The surface covered by the nanobody in the models spanned helices, strands and adjoining loops of a NifU C-terminal domain-containing protein from Candidatus Babeliales, and presented a mixture of aromatic, aliphatic and charged side chains. All structures and binding outcomes described here came from computation, and none was measured.

Target sequence: MGLVDNNQLLVQVRQELEQMQPYVQSHGGEIELVCVKDYNVVIRLKGACDTCPLSFYTVTFGLEQRLQKTINPAIRIIVED

Starting nanobody: QVQLQESGGGLVQAGGSLRLSCAASEHSDYIFGLGWFRQAPGKEREFVAAIGDDYHHEYYADSVKGRFTISRDNAKRTQYLQMSSLKPEDTAVYYCAAYMITYDGDKRRFQHYWGQGTQVTVSS

The predicted pose of the binder on its target:
């Protein structure tokens, strides 16, 4: 796979995450975008039970699946403390 | 990097049972949670079940509650999905997942790792 334009990818990711905030808030959370490097999207989850595996699985999988569908299938979500 | 290997898939008649296993190749990273997802043809991958590292918290999708049981054996670095009362709509590729803690300097990070998948086919 070739190199990705991180600036273009960052803009697309930020725009999509802003549209997803109400959805994440309905699960008791809030997304903070930390950075995008290559196809790795690093976020922090705030608000709800950030140590609850069910919340982590359902929210992070949902975010990853949506970004892969709307932007690029190589995207991976990484959650940072 | 951890590698996950699923086994136990196959063809079974409706009402039958299967037990899926997922083994991790090494124990160098902390496994915070383990889980199973599935993907039927033409559908998005969906959550099935998860179990945390505190053995008291099991989570199930509504469609499998009462029929599927997840468990883990940390000494063997293996998780299991016991599937009972199988239905044709359970037909899918089942993926094992591990939710791992890694470090970037002092920063603690959490990332999913996926197995290759094992086919489960439930015939009527």
């Amino acid at each position: 796979m070739g190199l990705v334009d991180n600036n273009q990818l960052l803009v697309q990711v930020r725009q999509e995450l802003e549209q997803m905030q109400p959805y994440v808030q309905s699960h008791g959370g809030e997304i903070e975008l930390v950075c995008v490097k290559d196809y790795n999207v690093v976020i922090r989850l705030k608000g709800a039970c950030d140590t609850c595996p069910l919340s982590f699985y359902t929210v992070t999988f949902g975010l990853e699946q949506r970004l892969q569908k709307t932007i690029n299938p190589a995207i991976r979500i990484i959650v940072e403390d | 990097q951890v590698q996950l290997q699923e086994s136990g898939g196959g063809l079974v008649q409706a009402g039958g049972s299967l037990r899926l296993s997922c083994a991790a190749s090494e124990h160098s990273d902390y496994i915070f949670g383990l889980g199973w997802f599935r993907q039927a043809p033409g559908k998005e991958r969906e959550f099935v079940a998860a179990i945390g590292d505190d053995y008291h918290h099991e989570y199930y999708a509504d469609s499998v509650k009462g029929r599927f049981t997840i468990s883990r054996d940390n000494a063997k670095r293996t998780q299991y999905l016991q599937m009972s009362s199988l239905k044709p709509e359970d037909t899918a590729v089942y993926y094992c997942a591990a939710y791992m803690i890694t470090y970037d300097g002092d920063k603690r990070r959490f990332q999913h790792y996926w197995g290759q998948g094992t086919q489960v086919t439930v015939s009527s």

Residues were numbered sequentially along each chain rather than by an antibody scheme. At each step, a script made substitutions in the nanobody's parent sequence, the best design up to that point.

## Step 1: All three CDRs

The first variant was p.Leu34Asn/p.Gly52Thr/p.Tyr59His/p.Phe110Gly. The starting design had no reliable placement on the target, so the original residues had no assignable contacts. Predicted affinity was essentially unchanged. The variant could not be placed either, and the parent was kept.

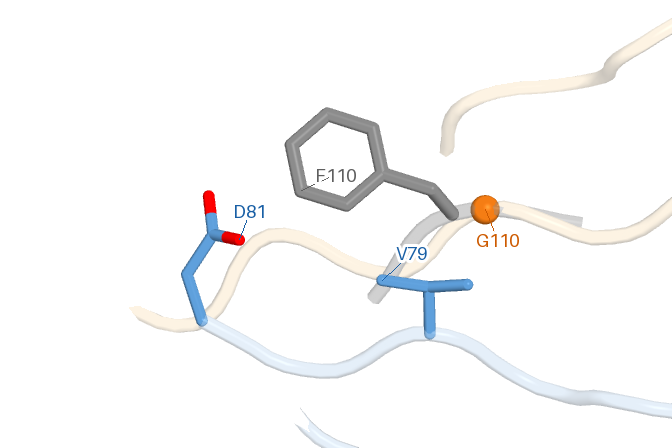
The p.Phe110Gly site near target Val79 and Asp81, with old side chains in gray, new ones in orange and target residues in blue. Throughout, dashed lines are the polar contacts of just the one model drawn; the text counts only contacts that most of the models share.

## Step 2: Position 110

The substitution p.Phe110Arg altered a single CDR3 residue, again without known contacts. Predicted affinity increased greatly, and this became the parent sequence. In the now well-defined complex, Arg110 formed salt bridges with target Asp50 and Asp81, packed against Phe56 and Val79, and joined Val79 through a backbone-to-backbone hydrogen bond. Arginine probably suited the site because its long stem could lie on nonpolar groups while its charged tip reached the carboxylates.

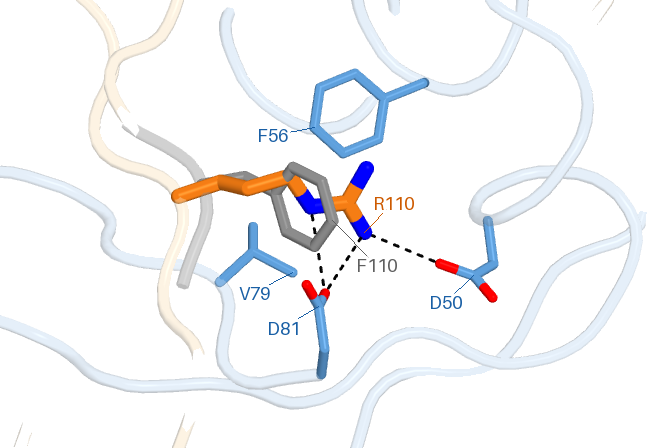
The p.Phe110Arg substitution with target Asp50, Phe56, Val79 and Asp81.

## Step 3: Positions 107 and 108

Next came p.Lys107His/p.Arg108Ile. Lys107 had rested on target Glu80, near the like-charged Arg44, while Arg108 had held target Asp81 through packing, a salt bridge and a backbone hydrogen bond. The variant was a far poorer predicted binder and was discarded. No dependable complex remained, plausibly because positive charge had been removed beside acidic residues, although the substitutions could not be separated.

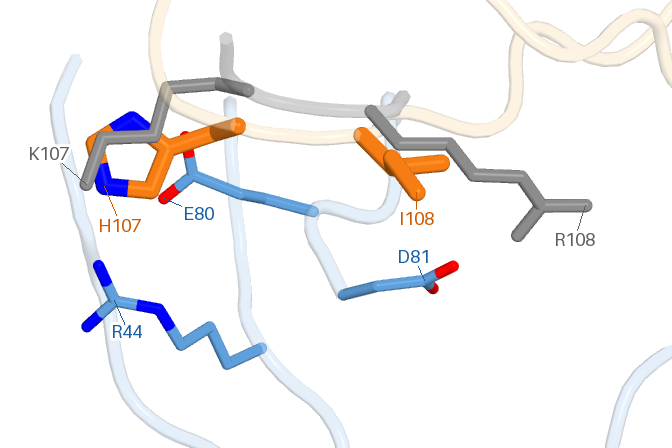
The p.Lys107His/p.Arg108Ile substitutions with target Arg44, Glu80 and Asp81.

## Step 4: Glutamate at 109

The substitution p.Arg109Glu replaced a side chain that lay across target Val42, Ile78 and Glu80 and formed a salt bridge with the last. The predicted effect was negative, so Arg109 stayed. Glu109 still touched Ile78, but its carboxylate sat near Glu80, where repulsion was a likely cost.

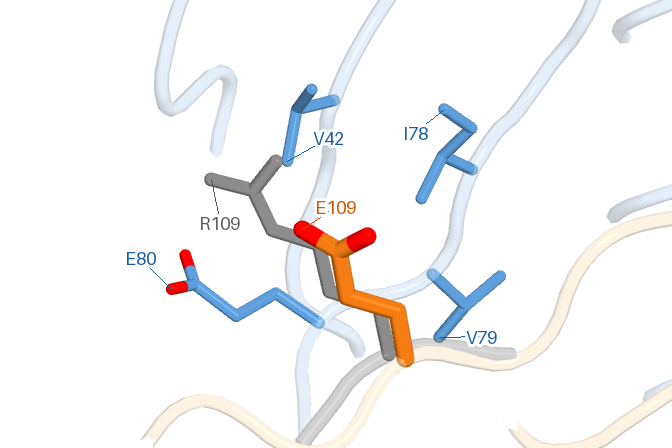
The p.Arg109Glu substitution with target Val42, Ile78, Val79 and Glu80.

## Step 5: Lysine at 109

The same arginine, with the same contacts, was changed by p.Arg109Lys. This was predicted to weaken binding and was not adopted. Lys109 no longer reached target Val42 but kept the Ile78 packing and the Glu80 salt bridge. Positive charge alone evidently did not reproduce arginine, and the contacts offered no firm explanation.

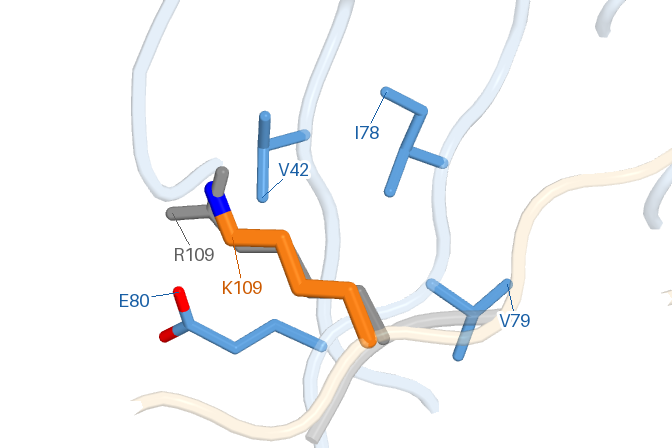
The p.Arg109Lys substitution with target Val42, Ile78, Val79 and Glu80.

## Step 6: CDR1 and CDR3

In the parent of p.Phe32Leu/p.Leu34Phe/p.Tyr99Asn/p.Arg108Pro, Phe32 grazed target Tyr57, the Leu34 backbone hydrogen-bonded to it, Tyr99 brushed Phe56 and Tyr57, and Arg108 held Asp81. Predicted affinity decreased sharply, and the variant was dropped. Its placement became uncertain. Proline lacks both a charge and a backbone NH, making it a reasonable suspect, but the other substitutions may have contributed.

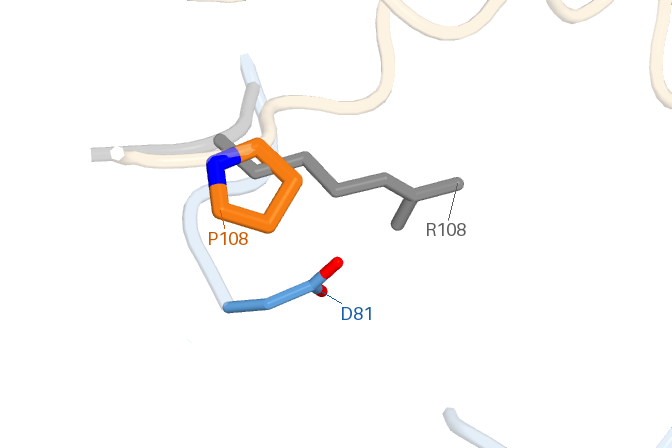
The p.Arg108Pro substitution with target Asp81.

## Step 7: Positions 97 and 99

The pair p.Ala97Met/p.Tyr99Ile altered the start of CDR3, where Ala97 had packed on target Phe61 and Tyr99 had only skimmed Phe56 and Tyr57. The result was a better predicted binder and the new parent. Met97 lay against Tyr57, and Ile99 against Phe56 and Tyr57, while nanobody Phe37 lost contact with Tyr57 and His112 with Phe56. Aliphatic side chains may have fitted these rings more closely, though neither substitution was tested alone.

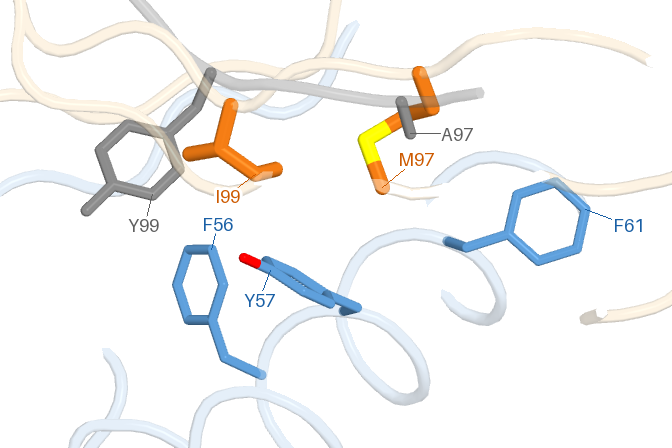
The p.Ala97Met/p.Tyr99Ile substitutions with target Phe56, Tyr57 and Phe61.

## Step 8: Positions 108 to 110 and 112

The variant p.Arg108His/p.Arg109Asn/p.Arg110His/p.His112Trp replaced the arginines paired with target Asp50, Glu80 and Asp81, plus a histidine that packed on and hydrogen-bonded to Thr60. The predicted effect was strongly negative, and the parent stood. The nanobody had no settled position, probably reflecting lost charge complementarity, with tryptophan's bulk another possible factor.

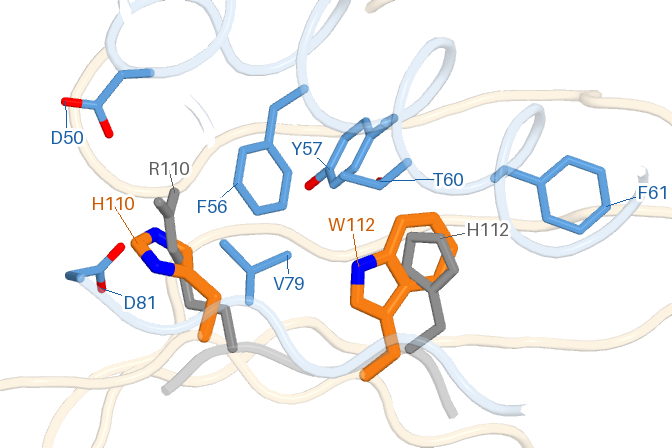
The p.Arg110His/p.His112Trp substitutions with target Asp50, Phe56, Tyr57, Thr60, Phe61, Val79 and Asp81.

## Step 9: Position 52

In CDR2, p.Gly52Asp added a side chain where glycine had made glancing contact with target Pro53 and Tyr57. Predicted affinity hardly moved, and Gly52 was retained. Asp52 found no consistent partner, suggesting a peripheral position, although framework Glu44 gained contact with target Gln65.

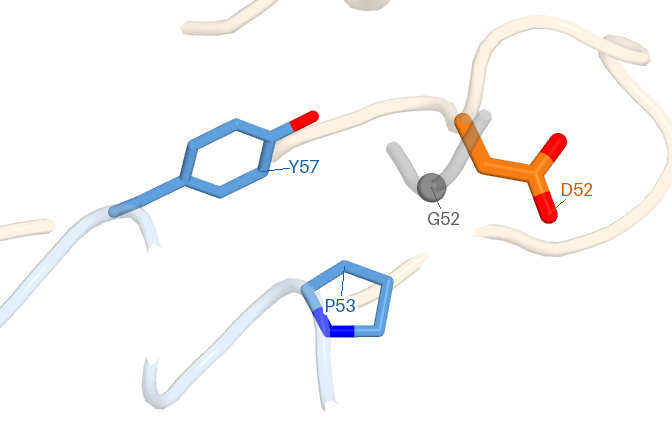
The p.Gly52Asp substitution with target Pro53 and Tyr57.

## Step 10: Position 59

The substitution p.Tyr59Met exchanged a CDR2 ring that packed on target Leu54. The predicted effect was neutral, leaving the parent in place. Met59 touched both Pro53 and Leu54, so this nonpolar patch apparently accepted a flexible chain as readily as a ring.

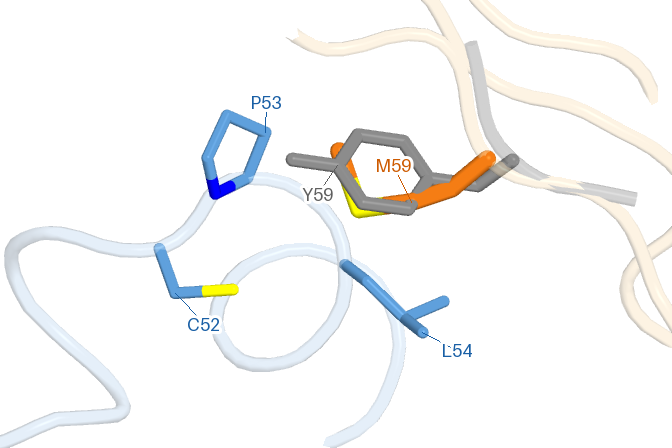
The p.Tyr59Met substitution with target Cys52, Pro53 and Leu54.

## Step 11: Position 107

With p.Lys107Arg, the lysine resting on target Glu80 gave way to another base. The variant was a comparable predicted binder and was set aside. Arg107 added a salt bridge to Glu80, and framework Phe47 gained packing on target Tyr57. The ion pair may have been too exposed to water to add much.

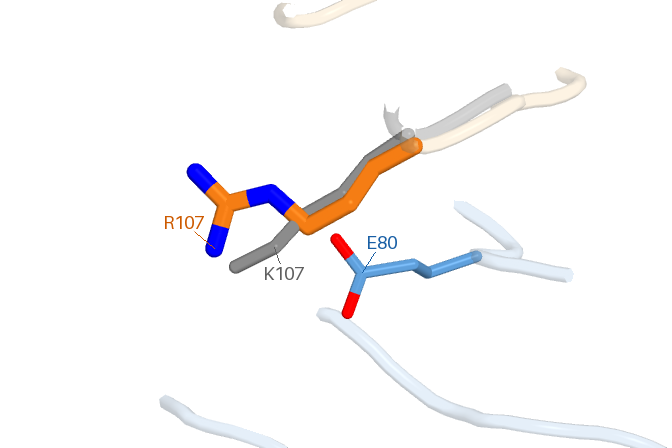
The p.Lys107Arg substitution with target Glu80.

## Step 12: CDR2 with positions 110 and 111

Before p.Ile51Val/p.Tyr59Glu/p.Arg110Tyr/p.Gln111Phe, the Ile51 backbone hydrogen-bonded to target Tyr57, Tyr59 covered Leu54, Arg110 bridged Asp50 and Asp81, and Gln111 packed on Ile78. Predicted affinity decreased, and the set was rejected.

Tyr110 preserved the Phe56 and Val79 contacts and hydrogen-bonded to Asp81, but could form no salt bridge. Val51 and Phe111 only grazed Tyr57 and Ile78, respectively, while Glu59 stayed on Leu54 and nanobody Phe47 met target Thr58. Lost charge at 110 was a likely cause, confounded by these other changes.

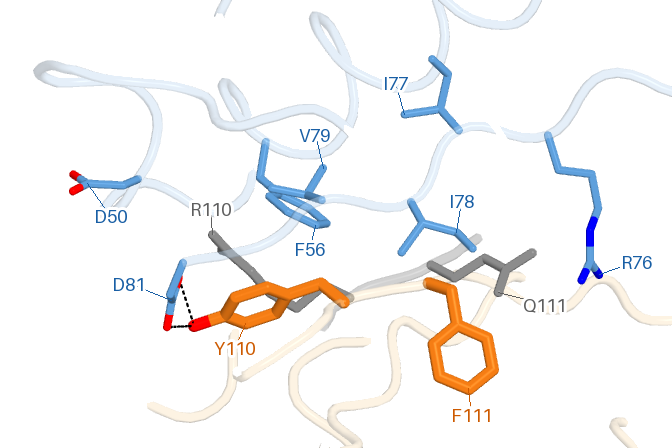
The p.Arg110Tyr/p.Gln111Phe substitutions with target Asp50, Phe56, Arg76, Ile77, Ile78, Val79 and Asp81.

## Step 13: CDR2 with positions 108 and 110

The variant p.Ile51Tyr/p.Tyr59Val/p.Arg108His/p.Arg110Asn changed the same CDR2 contacts with target Tyr57 and Leu54, together with the arginines that converged on Asp81. It was predicted to weaken binding severely and went no further. No credible arrangement survived. As in step 8, the shorter, largely uncharged replacements probably could not hold the acidic patch, though the CDR2 changes may also have mattered.

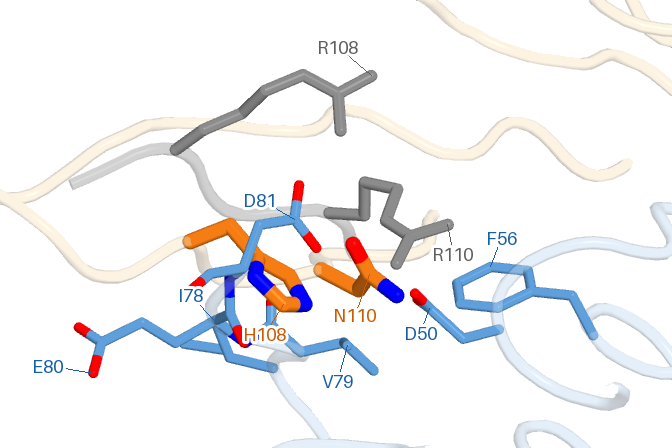
The p.Arg108His/p.Arg110Asn substitutions, overlaid on the parent's pose, with target Asp50, Phe56, Ile78, Val79, Glu80 and Asp81.

## Step 14: Positions 33 and 112

In p.Gly33Ser/p.His112Ile, the outgoing glycine had brushed target Tyr57 and the histidine had hydrogen-bonded to Thr60. There was no appreciable predicted effect, and the parent was kept. Ser33 gained a hydrogen bond to Tyr57, whereas Ile112 lightly touched Thr60 and Phe61. Gain and loss may have cancelled, or both may have been minor.

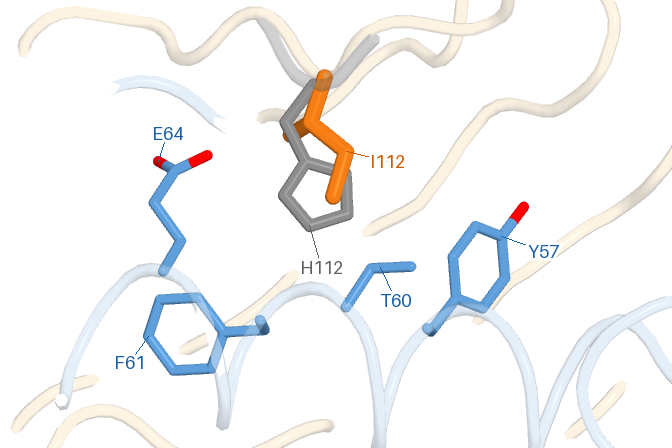
The p.His112Ile substitution with target Tyr57, Thr60, Phe61 and Glu64.

## Step 15: Leucine at 109

The substitution p.Arg109Leu removed the arginine that spanned target Val42 and Ile78 and paired with Glu80. Predicted affinity remained about level, and Arg109 was retained. Leu109 packed on Ile78 and Glu80, and nanobody His112 gained contact with target Glu64. Since leucine was tolerated without the salt bridge or Val42 contact, neither seemed essential. Packing on the strand may have mattered more, though lysine's poorer showing remained unexplained.

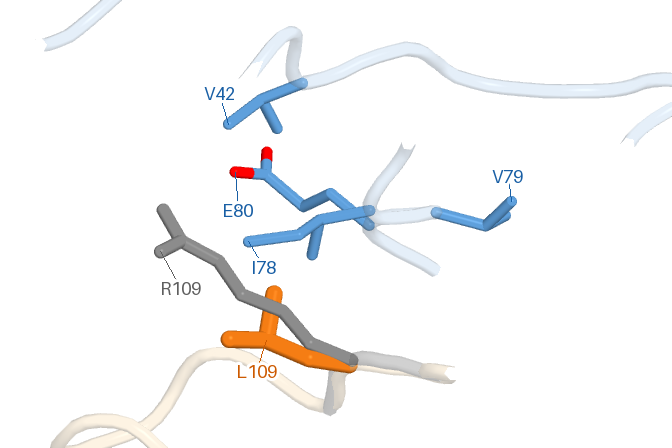
The p.Arg109Leu substitution with target Val42, Ile78, Val79 and Glu80.

## Step 16: Positions 34, 97, 107 and 112

The combination p.Leu34Gly/p.Met97Ala/p.Lys107Arg/p.His112Ile affected the Leu34 backbone bond and Met97 packing at target Tyr57, the Lys107 contact with Glu80, and the His112 bond to Thr60. The predicted effect was positive, and the variant became the parent.

Gly34 kept the backbone bond, the restored Ala97 merely skimmed Tyr57, and Ile112 packed on Tyr57, Thr60 and Phe61. Arg107 formed a salt bridge with Glu80, although nanobody Asp104 also approached that acid. Smaller residues at 34 and 97 may have let Ile112 settle more closely than in step 14, but no single substitution could be credited.

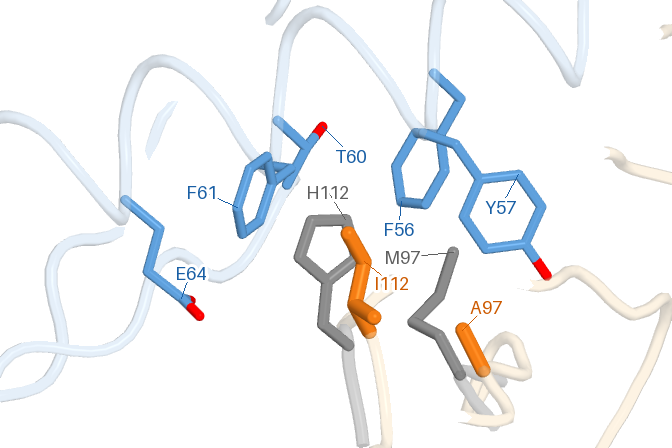
The p.Met97Ala/p.His112Ile substitutions with target Phe56, Tyr57, Thr60, Phe61 and Glu64.

## Step 17: Positions 34, 52, 98 and 108

In the parent of p.Gly34Met/p.Gly52Gln/p.Ala98Phe/p.Arg108Lys, Gly34 bonded to target Tyr57, Gly52 and Ala98 grazed Pro53 and Tyr57 respectively, and Arg108 paired with Asp81. The variant was a poorer predicted binder and was not retained.

Met34 kept the backbone bond, Gln52 packed on Pro53, and Phe98 remained marginal. Lys108 stayed against Asp81 but lost the salt bridge. Elsewhere, Ile112 left target Phe61, framework Glu44 lost a hydrogen bond to target Gln65, and Asp104 moved away from Glu80. Either added bulk or the missing ion pair could have been responsible.

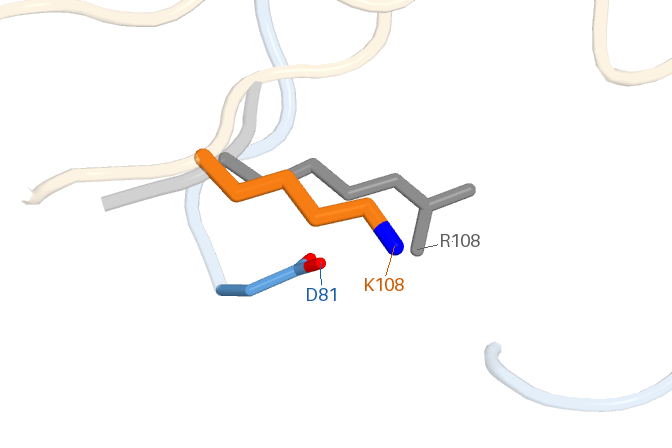
The p.Arg108Lys substitution with target Asp81.

## Step 18: Position 108

The single substitution p.Arg108His tested the residue that held target Asp81 by both backbone and side chain. It was predicted to weaken binding, so arginine stayed. His108 preserved the packing and backbone bond but not the salt bridge. This suggested that the ion pair itself contributed, consistent with the decline of every variant that replaced Arg108.

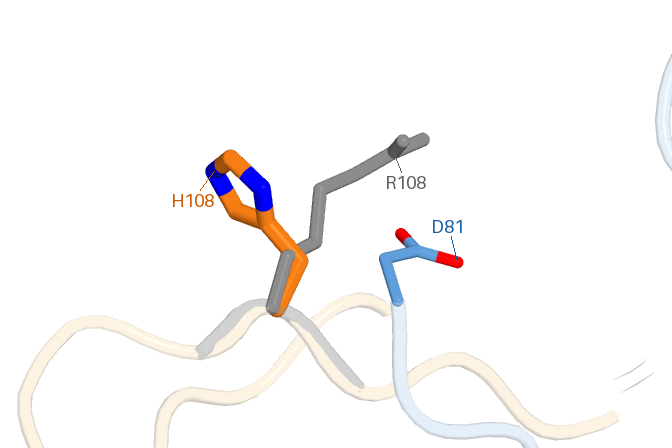
The p.Arg108His substitution with target Asp81.

## The resulting design and the target's preferences

The best design overall came from step 16 and differed from the start by p.Leu34Gly/p.Tyr99Ile/p.Lys107Arg/p.Phe110Arg/p.His112Ile. It was a far better predicted binder, although its modelled interface was only moderately certain.

Final sequence: QVQLQESGGGLVQAGGSLRLSCAASEHSDYIFGGGWFRQAPGKEREFVAAIGDDYHHEYYADSVKGRFTISRDNAKRTQYLQMSSLKPEDTAVYYCAAIMITYDGDRRRRQIYWGQGTQVTVSS

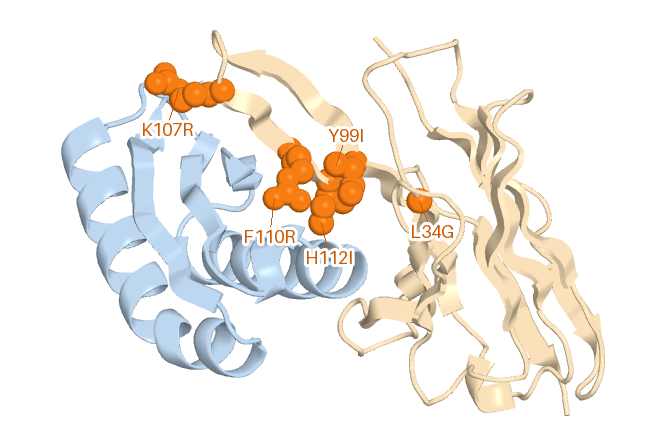
The final complex, with the target in pale blue, the nanobody in pale orange and side chains differing from the start as orange spheres.

The predictions favored, above all, arginines directed at the target's acidic patch: Arg110 between Asp50 and Asp81, with its backbone bonded to Val79, and Arg108 on Asp81. Beside target Ile78 and Glu80, position 109 accepted arginine or leucine, and position 107 accepted lysine or arginine.

On the target's helical face, the models favored nonpolar cover for Phe56, Tyr57 and Phe61. Ile99 and Ile112 supplied it alongside small residues at 34 and 97, though these choices were supported only in combination. Framework Phe37, Arg45 and Trp114 also packed on Phe61, while Phe47 and either tyrosine or methionine at 59 covered target Leu54. At the edge, framework Glu44 met target Gln65 and Lys69.

The predictions argued against glutamate or lysine at 109 and, less certainly, against added bulk around 34 and 98. Most consistently, they disfavored any design that gave up the arginine at 108 or 110.